# Mutating a nanobody against a bacterial GIY-YIG nuclease family protein

Our target was a bacterial GIY-YIG nuclease family protein: MNIIFDEHEFSLPTRIAEWEPPKKPGLYVILKADLSSSPIPLKPIYFGQTRNFAERGFLKSHENYKYWVKEAGSEDSIFIAIYIMLGSIEEERKTMEDDLIAKYRPVCN

Our starting nanobody, numbered sequentially along its chain, was: QVQLQESGGGLVQAGGSLRLSCAASGNISGIRGYGWYRQAPGKERELVASINLFDDTGYADSVKGRFTISRDNAKNTVYLQMNSLKPEDTAVYYCAAATRVFDPEGLRNPDNYDYWGQGTQVTVSS

The two are predicted to dock like this:
Amino acid sequence: MNIIFDEHEFSLPTRIAEWEPPKKPGLYVILKADLSSSPIPLKPIYFGQTRNFAERGFLKSHENYKYWVKEAGSEDSIFIAIYIMLGSIEEERKTMEDDLIAKYRPVCN
Amino acid sequence: QVQLQESGGGLVQAGGSLRLSCAASGNISGIRGYGWYRQAPGKERELVASINLFDDTGYADSVKGRFTISRDNAKNTVYLQMNSLKPEDTAVYYCAAATRVFDPEGLRNPDNYDYWGQGTQVTVSS
């Protein structure tokens, strides 16, 4: 079941420990469990963008990684979903990222 | 809009203590961190202490061990406990609030704060 933010269809949310990053650019959302959320009981805590999801150390080297862990409760409680943007330039990805941050006000951004 | 109101400044003898308060009001749900800055006459504004919503704190070297930043979530108030005050601590102290998450290094940059209080004078006599 894919997750939707601002009418954009992101991938099926996956635990970060089990996630296999594609060599592609796009947006990502970091999520935690939230039983009040529907239809998927997850809420966004951070939106980001990258030119390559498969960049070595991509998520664990992120400056906010420790805050994602604190907000979710453990490394095992962090989920990721992605929106692939083939052929995108950085300006396009940052514009969409900013719009999502403004709309959802995730706690870790 | 967010409003920040500092209080607790005043005149104190060297070696004394003061506690500054910064009450936040308005649209405060978006605040992700706070900083205390100070500015003495003829000097640039400098970070004193910072705290984010995850309670990571940072301090200027000149105040480490003497000053403590804390916050009270129920009162939307951040505090600066200042002990062992020195004449060099004399300054106007400003409260500032950020609406994005930064670690303590990022909270050293005053450009990362979106709202500033009007300041409270602290004067430490010798």

Every structure and binding outcome you will meet here was computed, and none was measured.

## Round 1: leucine in place of Asp56, proline in place of Phe102

The predicted affinity of this pair trailed far behind that of the parent, our best design so far. Asp56, in the nanobody's CDR2 loop, had formed salt bridges with the target's Lys66 and Lys70, and had hydrogen-bonded and packed against its Tyr67. Leucine offers neither charge nor a hydrogen-bonding side chain. Phe102, in CDR3, had only grazed Tyr67, though proline there could have bent the loop. No reliable pose emerged, and the starting design remained the parent.

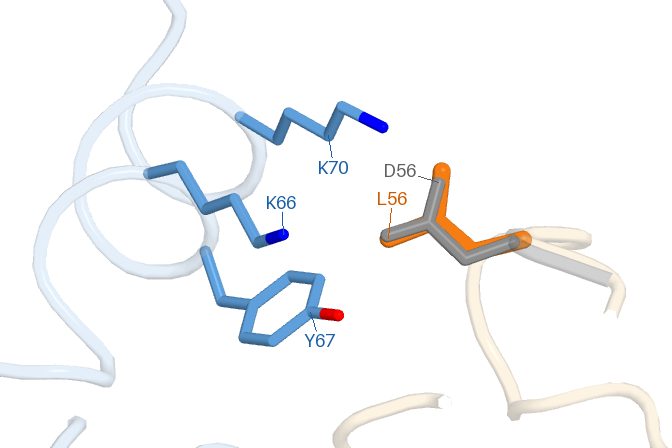
Leucine in place of Asp56, overlaid on the parent's pose, with the old side chain gray, the new one orange, and target Lys66, Tyr67 and Lys70 blue. Throughout, dashed lines are the polar contacts of just the one model drawn; the description keeps to bonds found in a majority of the models.

## Round 2: methionine in place of Asp56, glutamine in place of Arg100, methionine in place of Phe102

The model's call on these mutations was much weaker binding. Again an uncharged side chain replaced the aspartate facing the target's lysines, while CDR3 gave up Arg100, which had rested against target Asn109. Without a dependable pose we could not divide the blame, and the parent stayed.

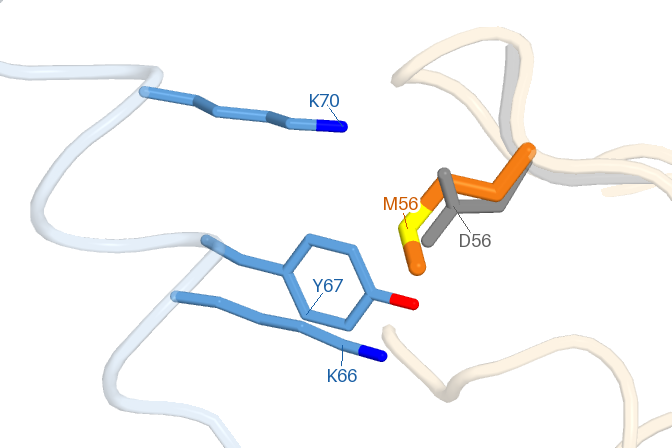
Methionine in place of Asp56, overlaid on the parent's pose near target Lys66, Tyr67 and Lys70.

## Round 3: leucine in place of Gly30, alanine in place of Tyr34

These CDR1 mutations were flagged for a predicted affinity gain, and both went into a new parent. The contacts did not explain why. Leu30 merely brushed the target's Arg105, as glycine had, and neither residue at position 34 touched the target steadily. The nanobody's Asp56 even lost its salt bridge to Lys70, keeping the one to Lys66. Perhaps replacing a flexible glycine helped settle the loop.

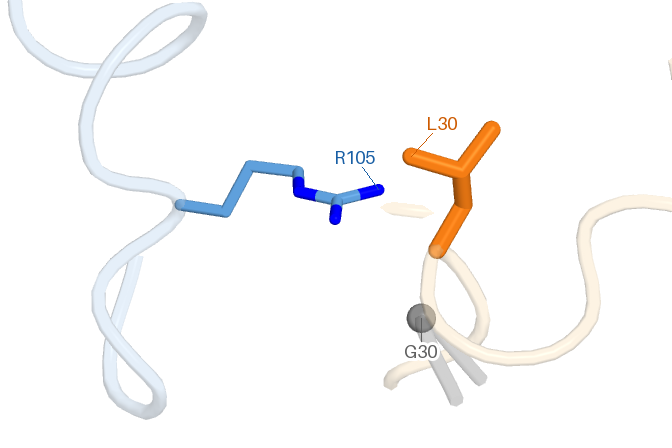
Leucine in place of Gly30, beside target Arg105.

## Round 4: alanine in place of Arg32, valine in place of Phe102

The computed affinity here fell far short of the new parent's, and we had no trustworthy pose. Arg32, in CDR1, had hydrogen-bonded to the backbone of the target's Pro106 and Val107 and packed against Val107. Arginine's long arm suits an exposed loop backbone, because its tip donates hydrogen bonds to carbonyls. Alanine has no such reach, which seemed a likelier cause than the change at the peripheral Phe102.

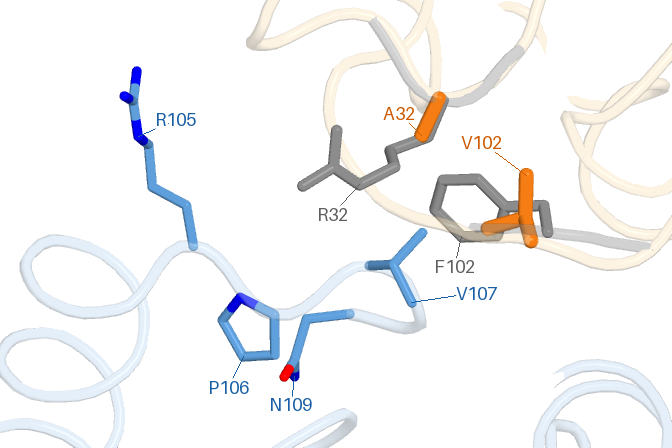
Alanine in place of Arg32 and valine in place of Phe102, overlaid on the parent's pose near target Arg105, Pro106, Val107 and Asn109.

## Round 5: proline in place of Arg32, serine in place of Asp103

The prediction for this pair was far poorer binding, with no convincing placement. Proline, like alanine, could not supply Arg32's hydrogen bonds to the target backbone. In CDR3, Asp103 had leaned on the target's Tyr67, and the smaller serine may have offered that ring less surface. We kept neither mutation.

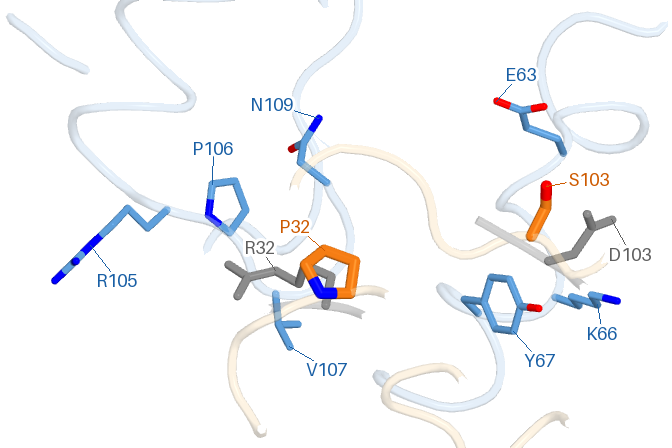
Proline in place of Arg32 and serine in place of Asp103, overlaid on the parent's pose near target Tyr67, Pro106 and Val107.

## Round 6: arginine in place of Asn52, phenylalanine in place of Leu53, glutamine in place of Phe102

This trio raised a flag for a large predicted affinity loss. Asn52, in CDR2, had hydrogen-bonded to the target's Tyr67. Arginine is much longer and would bring positive charge toward a helix already carrying lysines, so it may have fitted poorly. Leu53 had only skimmed target Val107, and Phe102 target Tyr67. The pose was unresolved, and the parent stood.

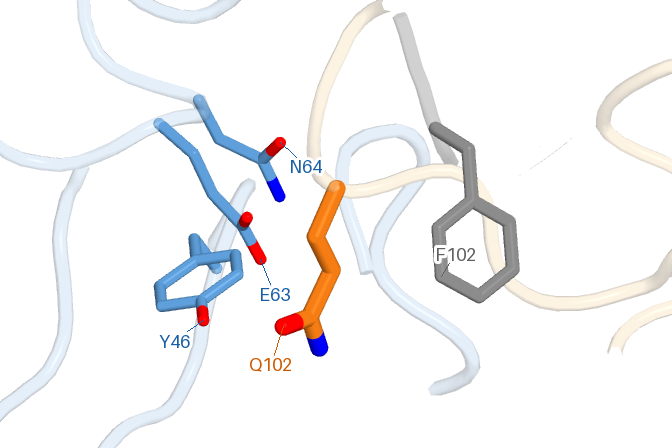
Glutamine in place of Phe102, overlaid on the parent's pose near target Tyr46, Glu63 and Asn64.

## Round 7: tryptophan in place of Asp56, alanine in place of Arg100

The modelled affinity lagged far behind the parent's, and no credible complex appeared. Tryptophan can pack against a tyrosine, but it could not replace Asp56's salt bridge to the target's Lys66. By then Arg100 had only glancing contact with target Ile101 and Asn109, so suspicion fell more on position 56.

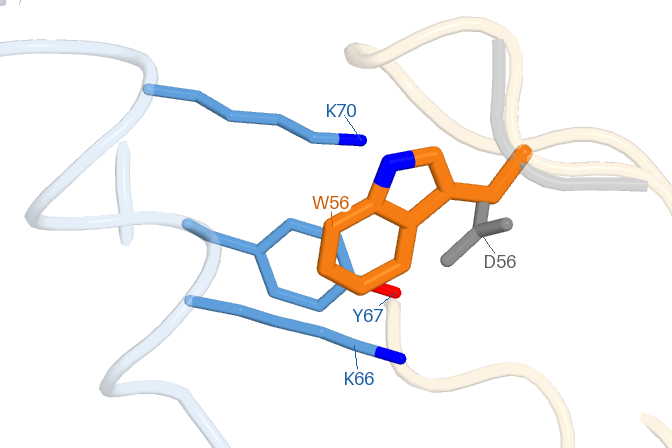
Tryptophan in place of Asp56, overlaid on the parent's pose near target Lys66, Tyr67 and Lys70.

## Round 8: serine in place of Asp56, tyrosine in place of Phe102

The computed verdict was again much worse binding, without a secure pose. Consider how mild these mutations were: serine is small and polar, and tyrosine only adds a hydroxyl to a ring that had hardly met the target. That suggested polarity alone was insufficient at position 56, and that aspartate's charge or reach mattered.

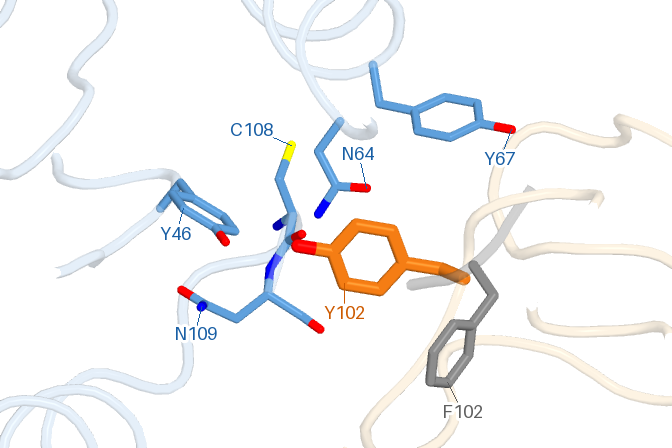
Tyrosine in place of Phe102, overlaid on the parent's pose near target Asn64, Tyr67, Cys108 and Asn109.

## Round 9: threonine in place of Ser29, arginine in place of Asn52, alanine in place of Phe54

The model flagged a steep drop in affinity and could not place this variant reliably. Phe54, in CDR2, had lain against the target's Tyr67, Lys70 and Cys108, spanning a helix and the terminal loop. Alanine would leave that surface uncovered, while arginine again displaced Asn52, a hydrogen-bond partner of Tyr67. Either could have been enough. Ser29, in CDR1, had made no lasting contact.

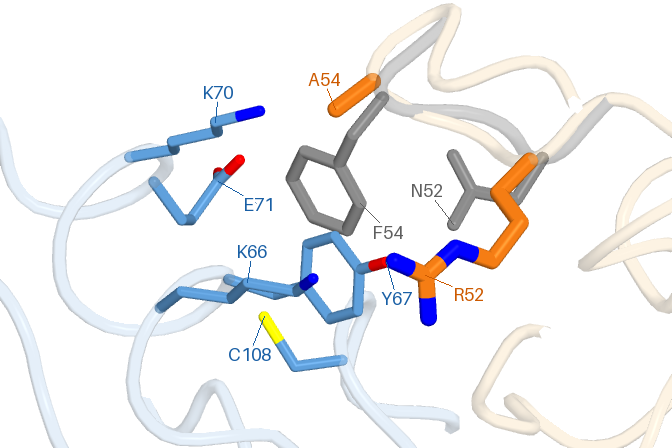
Alanine in place of Phe54 and arginine in place of Asn52, overlaid on the parent's pose near target Tyr67, Lys70 and Cys108.

## Round 10: methionine in place of Phe54, leucine in place of Arg100

The expected affinity was far below the parent's, and the pose was uncertain. Methionine kept position 54 hydrophobic, but a flexible chain may be a poor substitute for a flat ring against the target's Tyr67 and Cys108. Since Arg100 and its light contacts went too, the case for the ring remained an inference.

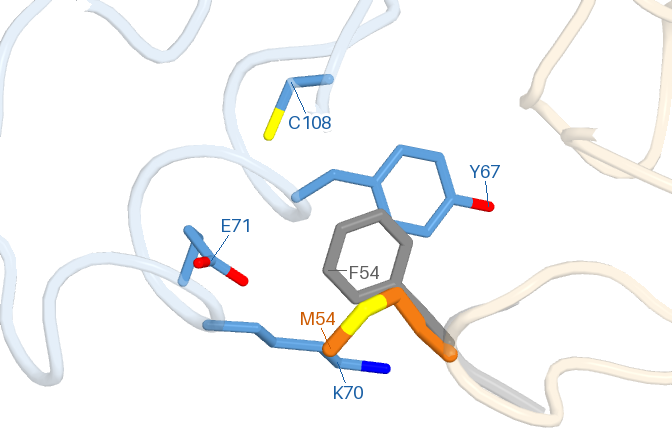
Methionine in place of Phe54, overlaid on the parent's pose near target Tyr67, Lys70, Glu71 and Cys108.

## Round 11: arginine in place of Ser29, valine in place of Asp56

The call was for far weaker predicted binding, with no well-defined pose. Ser29 had no steady partner to lose. Valine, though, removed the charge that had paired Asp56 with the target's Lys66, along with its hydrogen bond to Tyr67, and that was the more plausible cause.

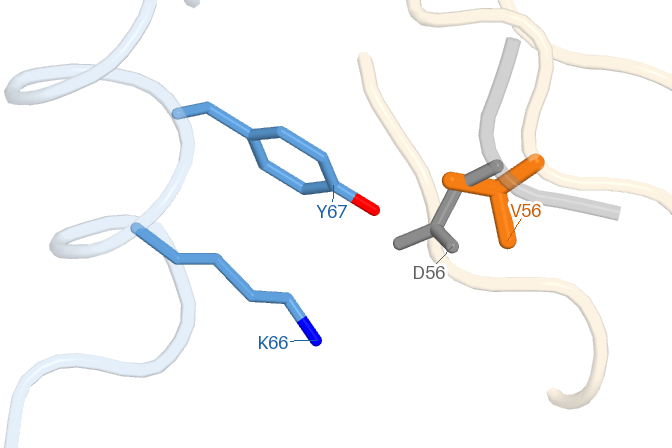
Valine in place of Asp56, beside target Lys66 and Tyr67.

## Round 12: tyrosine in place of Arg32, tyrosine in place of Asp56

These tyrosines drew a flag for a severe loss of computed affinity, and no firm pose. Tyrosine can form hydrogen bonds, but it probably reproduced neither Arg32's hold on the target backbone at Pro106 and Val107 nor Asp56's pairing with Lys66. The parent from round 3 stayed.

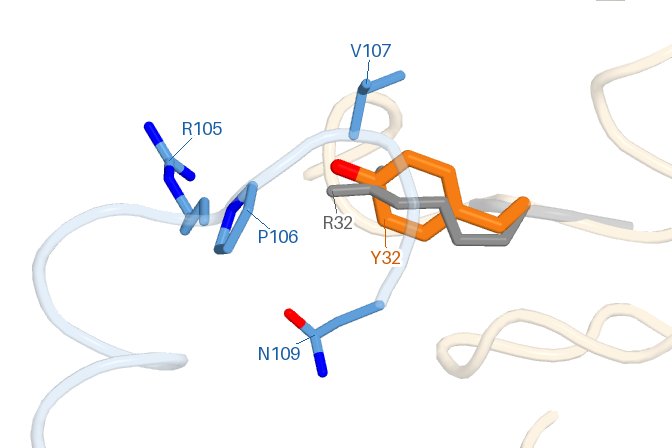
Tyrosine in place of Arg32, overlaid on the parent's pose near target Arg105, Pro106 and Val107.

## Round 13: glutamine in place of Leu30, lysine in place of Thr99, valine in place of Arg100

Predicted affinity came in far under the parent's, with the binding pose in doubt. The old contacts told us little: Leu30 had just touched the target's Arg105, Thr99 in CDR3 its Asn109, and Arg100 its Ile101 and Asn109. These residues may have mattered through loop shape instead.

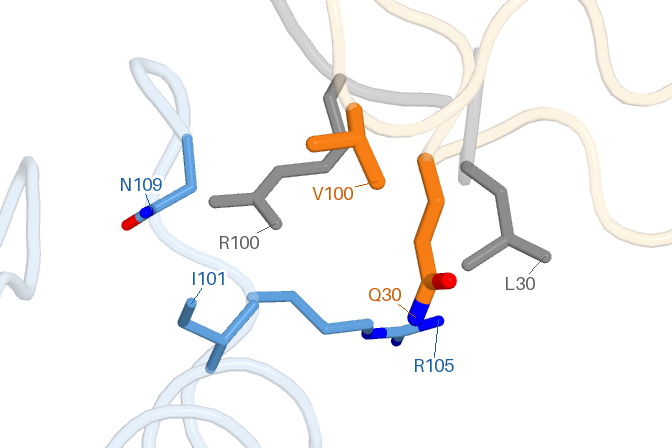
Valine in place of Arg100 and glutamine in place of Leu30, overlaid on the parent's pose near target Ile101, Arg105 and Asn109.

## Round 14: leucine in place of Val101, proline in place of Asp103

The model called this CDR3 pair a better binder, and it became the parent. Leu101 retained valine's packing on the target's Tyr67 and Cys108 and its backbone-to-backbone hydrogen bond with Asn109, though it no longer packed on Asn109. Pro103 still leaned on Tyr67 and now met Glu63 too. Elsewhere, the nanobody's Phe54 gained packing against target Glu71.

Removing an acid near Glu63 might have helped, but the serine variant in round 5 had also done that, albeit while losing Arg32. Proline's ring may have added both packing and rigidity. The credit belonged to the pair.

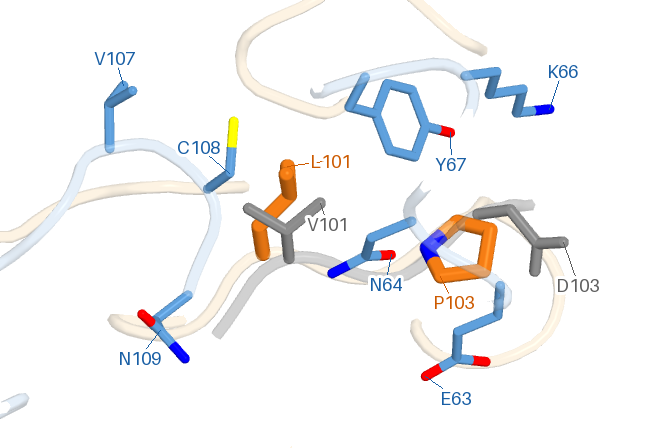
Leucine in place of Val101 and proline in place of Asp103, near target Glu63, Tyr67, Cys108 and Asn109.

## Round 15: phenylalanine in place of Leu30, glycine in place of Leu101, serine in place of Pro103

The flag here was for a major predicted affinity loss, without a believable pose. Glycine removed the side chain that had covered the target's Tyr67 and Cys108, and serine removed the ring against Glu63 and Tyr67. Both could also have loosened CDR3. Leu30 had by then been packing on target Arg105, which phenylalanine may have disturbed. The parent stayed.

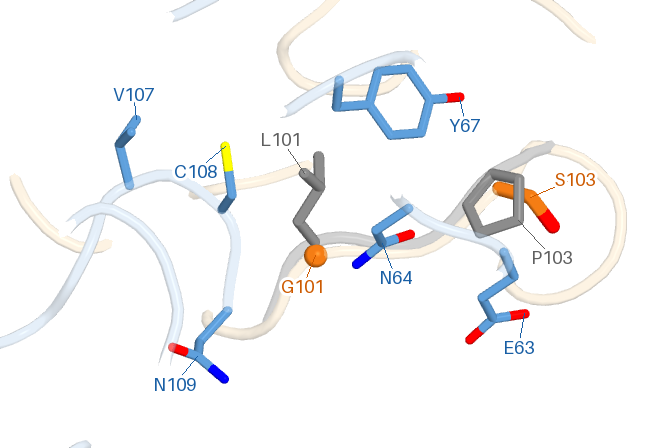
Glycine in place of Leu101 and serine in place of Pro103, overlaid on the parent's pose near target Glu63, Tyr67 and Cys108.

## Round 16: isoleucine in place of Leu53, leucine in place of Thr99, arginine in place of Phe102

The predicted affinity of this trio exceeded the parent's, and we kept all three. Leu53 had been packing on the target's Val107, whereas Ile53 only grazed it. Leu99 brushed Asn109 as well as Arg105, which threonine had also brushed. Arg102 lightly touched Glu63 and Asn64 besides Tyr67. Its positive charge might have suited Glu63, but these faint contacts did not account for the gain.

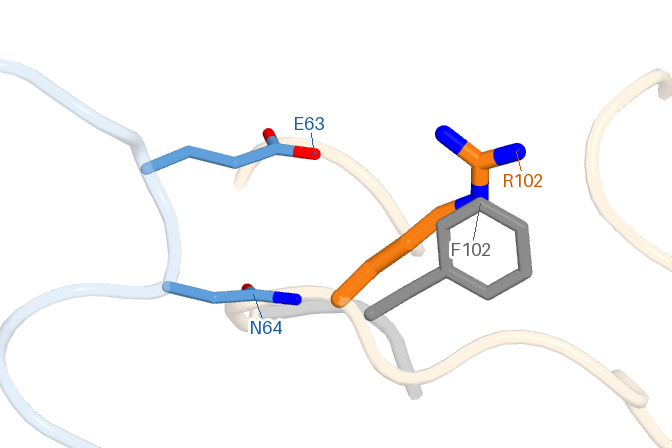
Arginine in place of Phe102, beside target Glu63 and Asn64.

## What this target wants from a binder

The best design combined rounds 3, 14 and 16, with a confidently modelled interface and predicted binding far better than the start's: QVQLQESGGGLVQAGGSLRLSCAASGNISLIRGAGWYRQAPGKERELVASINIFDDTGYADSVKGRFTISRDNAKNTVYLQMNSLKPEDTAVYYCAAALRLRPPEGLRNPDNYDYWGQGTQVTVSS

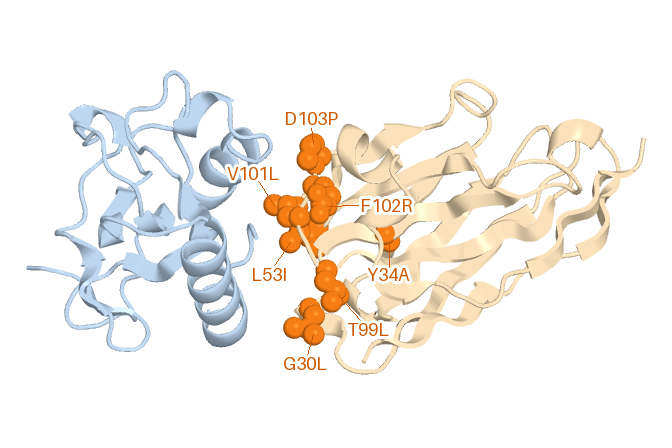
The whole final complex, with the target pale blue, the nanobody pale orange and side chains differing from the start as orange spheres.

So what did the predictions favor? Around the target's Tyr67, they favored a small hydrogen-bonding asparagine at nanobody position 52, an aromatic ring at 54, and an aspartate at 56 that also paired with Lys66. CDR3 covered the same tyrosine with proline at 103 and a branched hydrophobic residue at 101, whose backbone bonded to target Asn109 and, in the final model, Asn64.

Along the target's terminal loop, they favored arginine at nanobody position 32, bonding to the backbone from Arg105 to Val107 despite the like charge nearby, and leucine at 30 against Arg105. The nanobody's Arg100 ended in a salt bridge with target Asp98. Positions 53, 99 and 102 had some room for change.

The predictions argued against neutralizing Asp56, removing the ring at 54, putting arginine at 52, replacing Arg32 or Arg100, and trimming 101 and 103 to glycine and serine. Every round changed several residues together, so take these as inferences from combinations.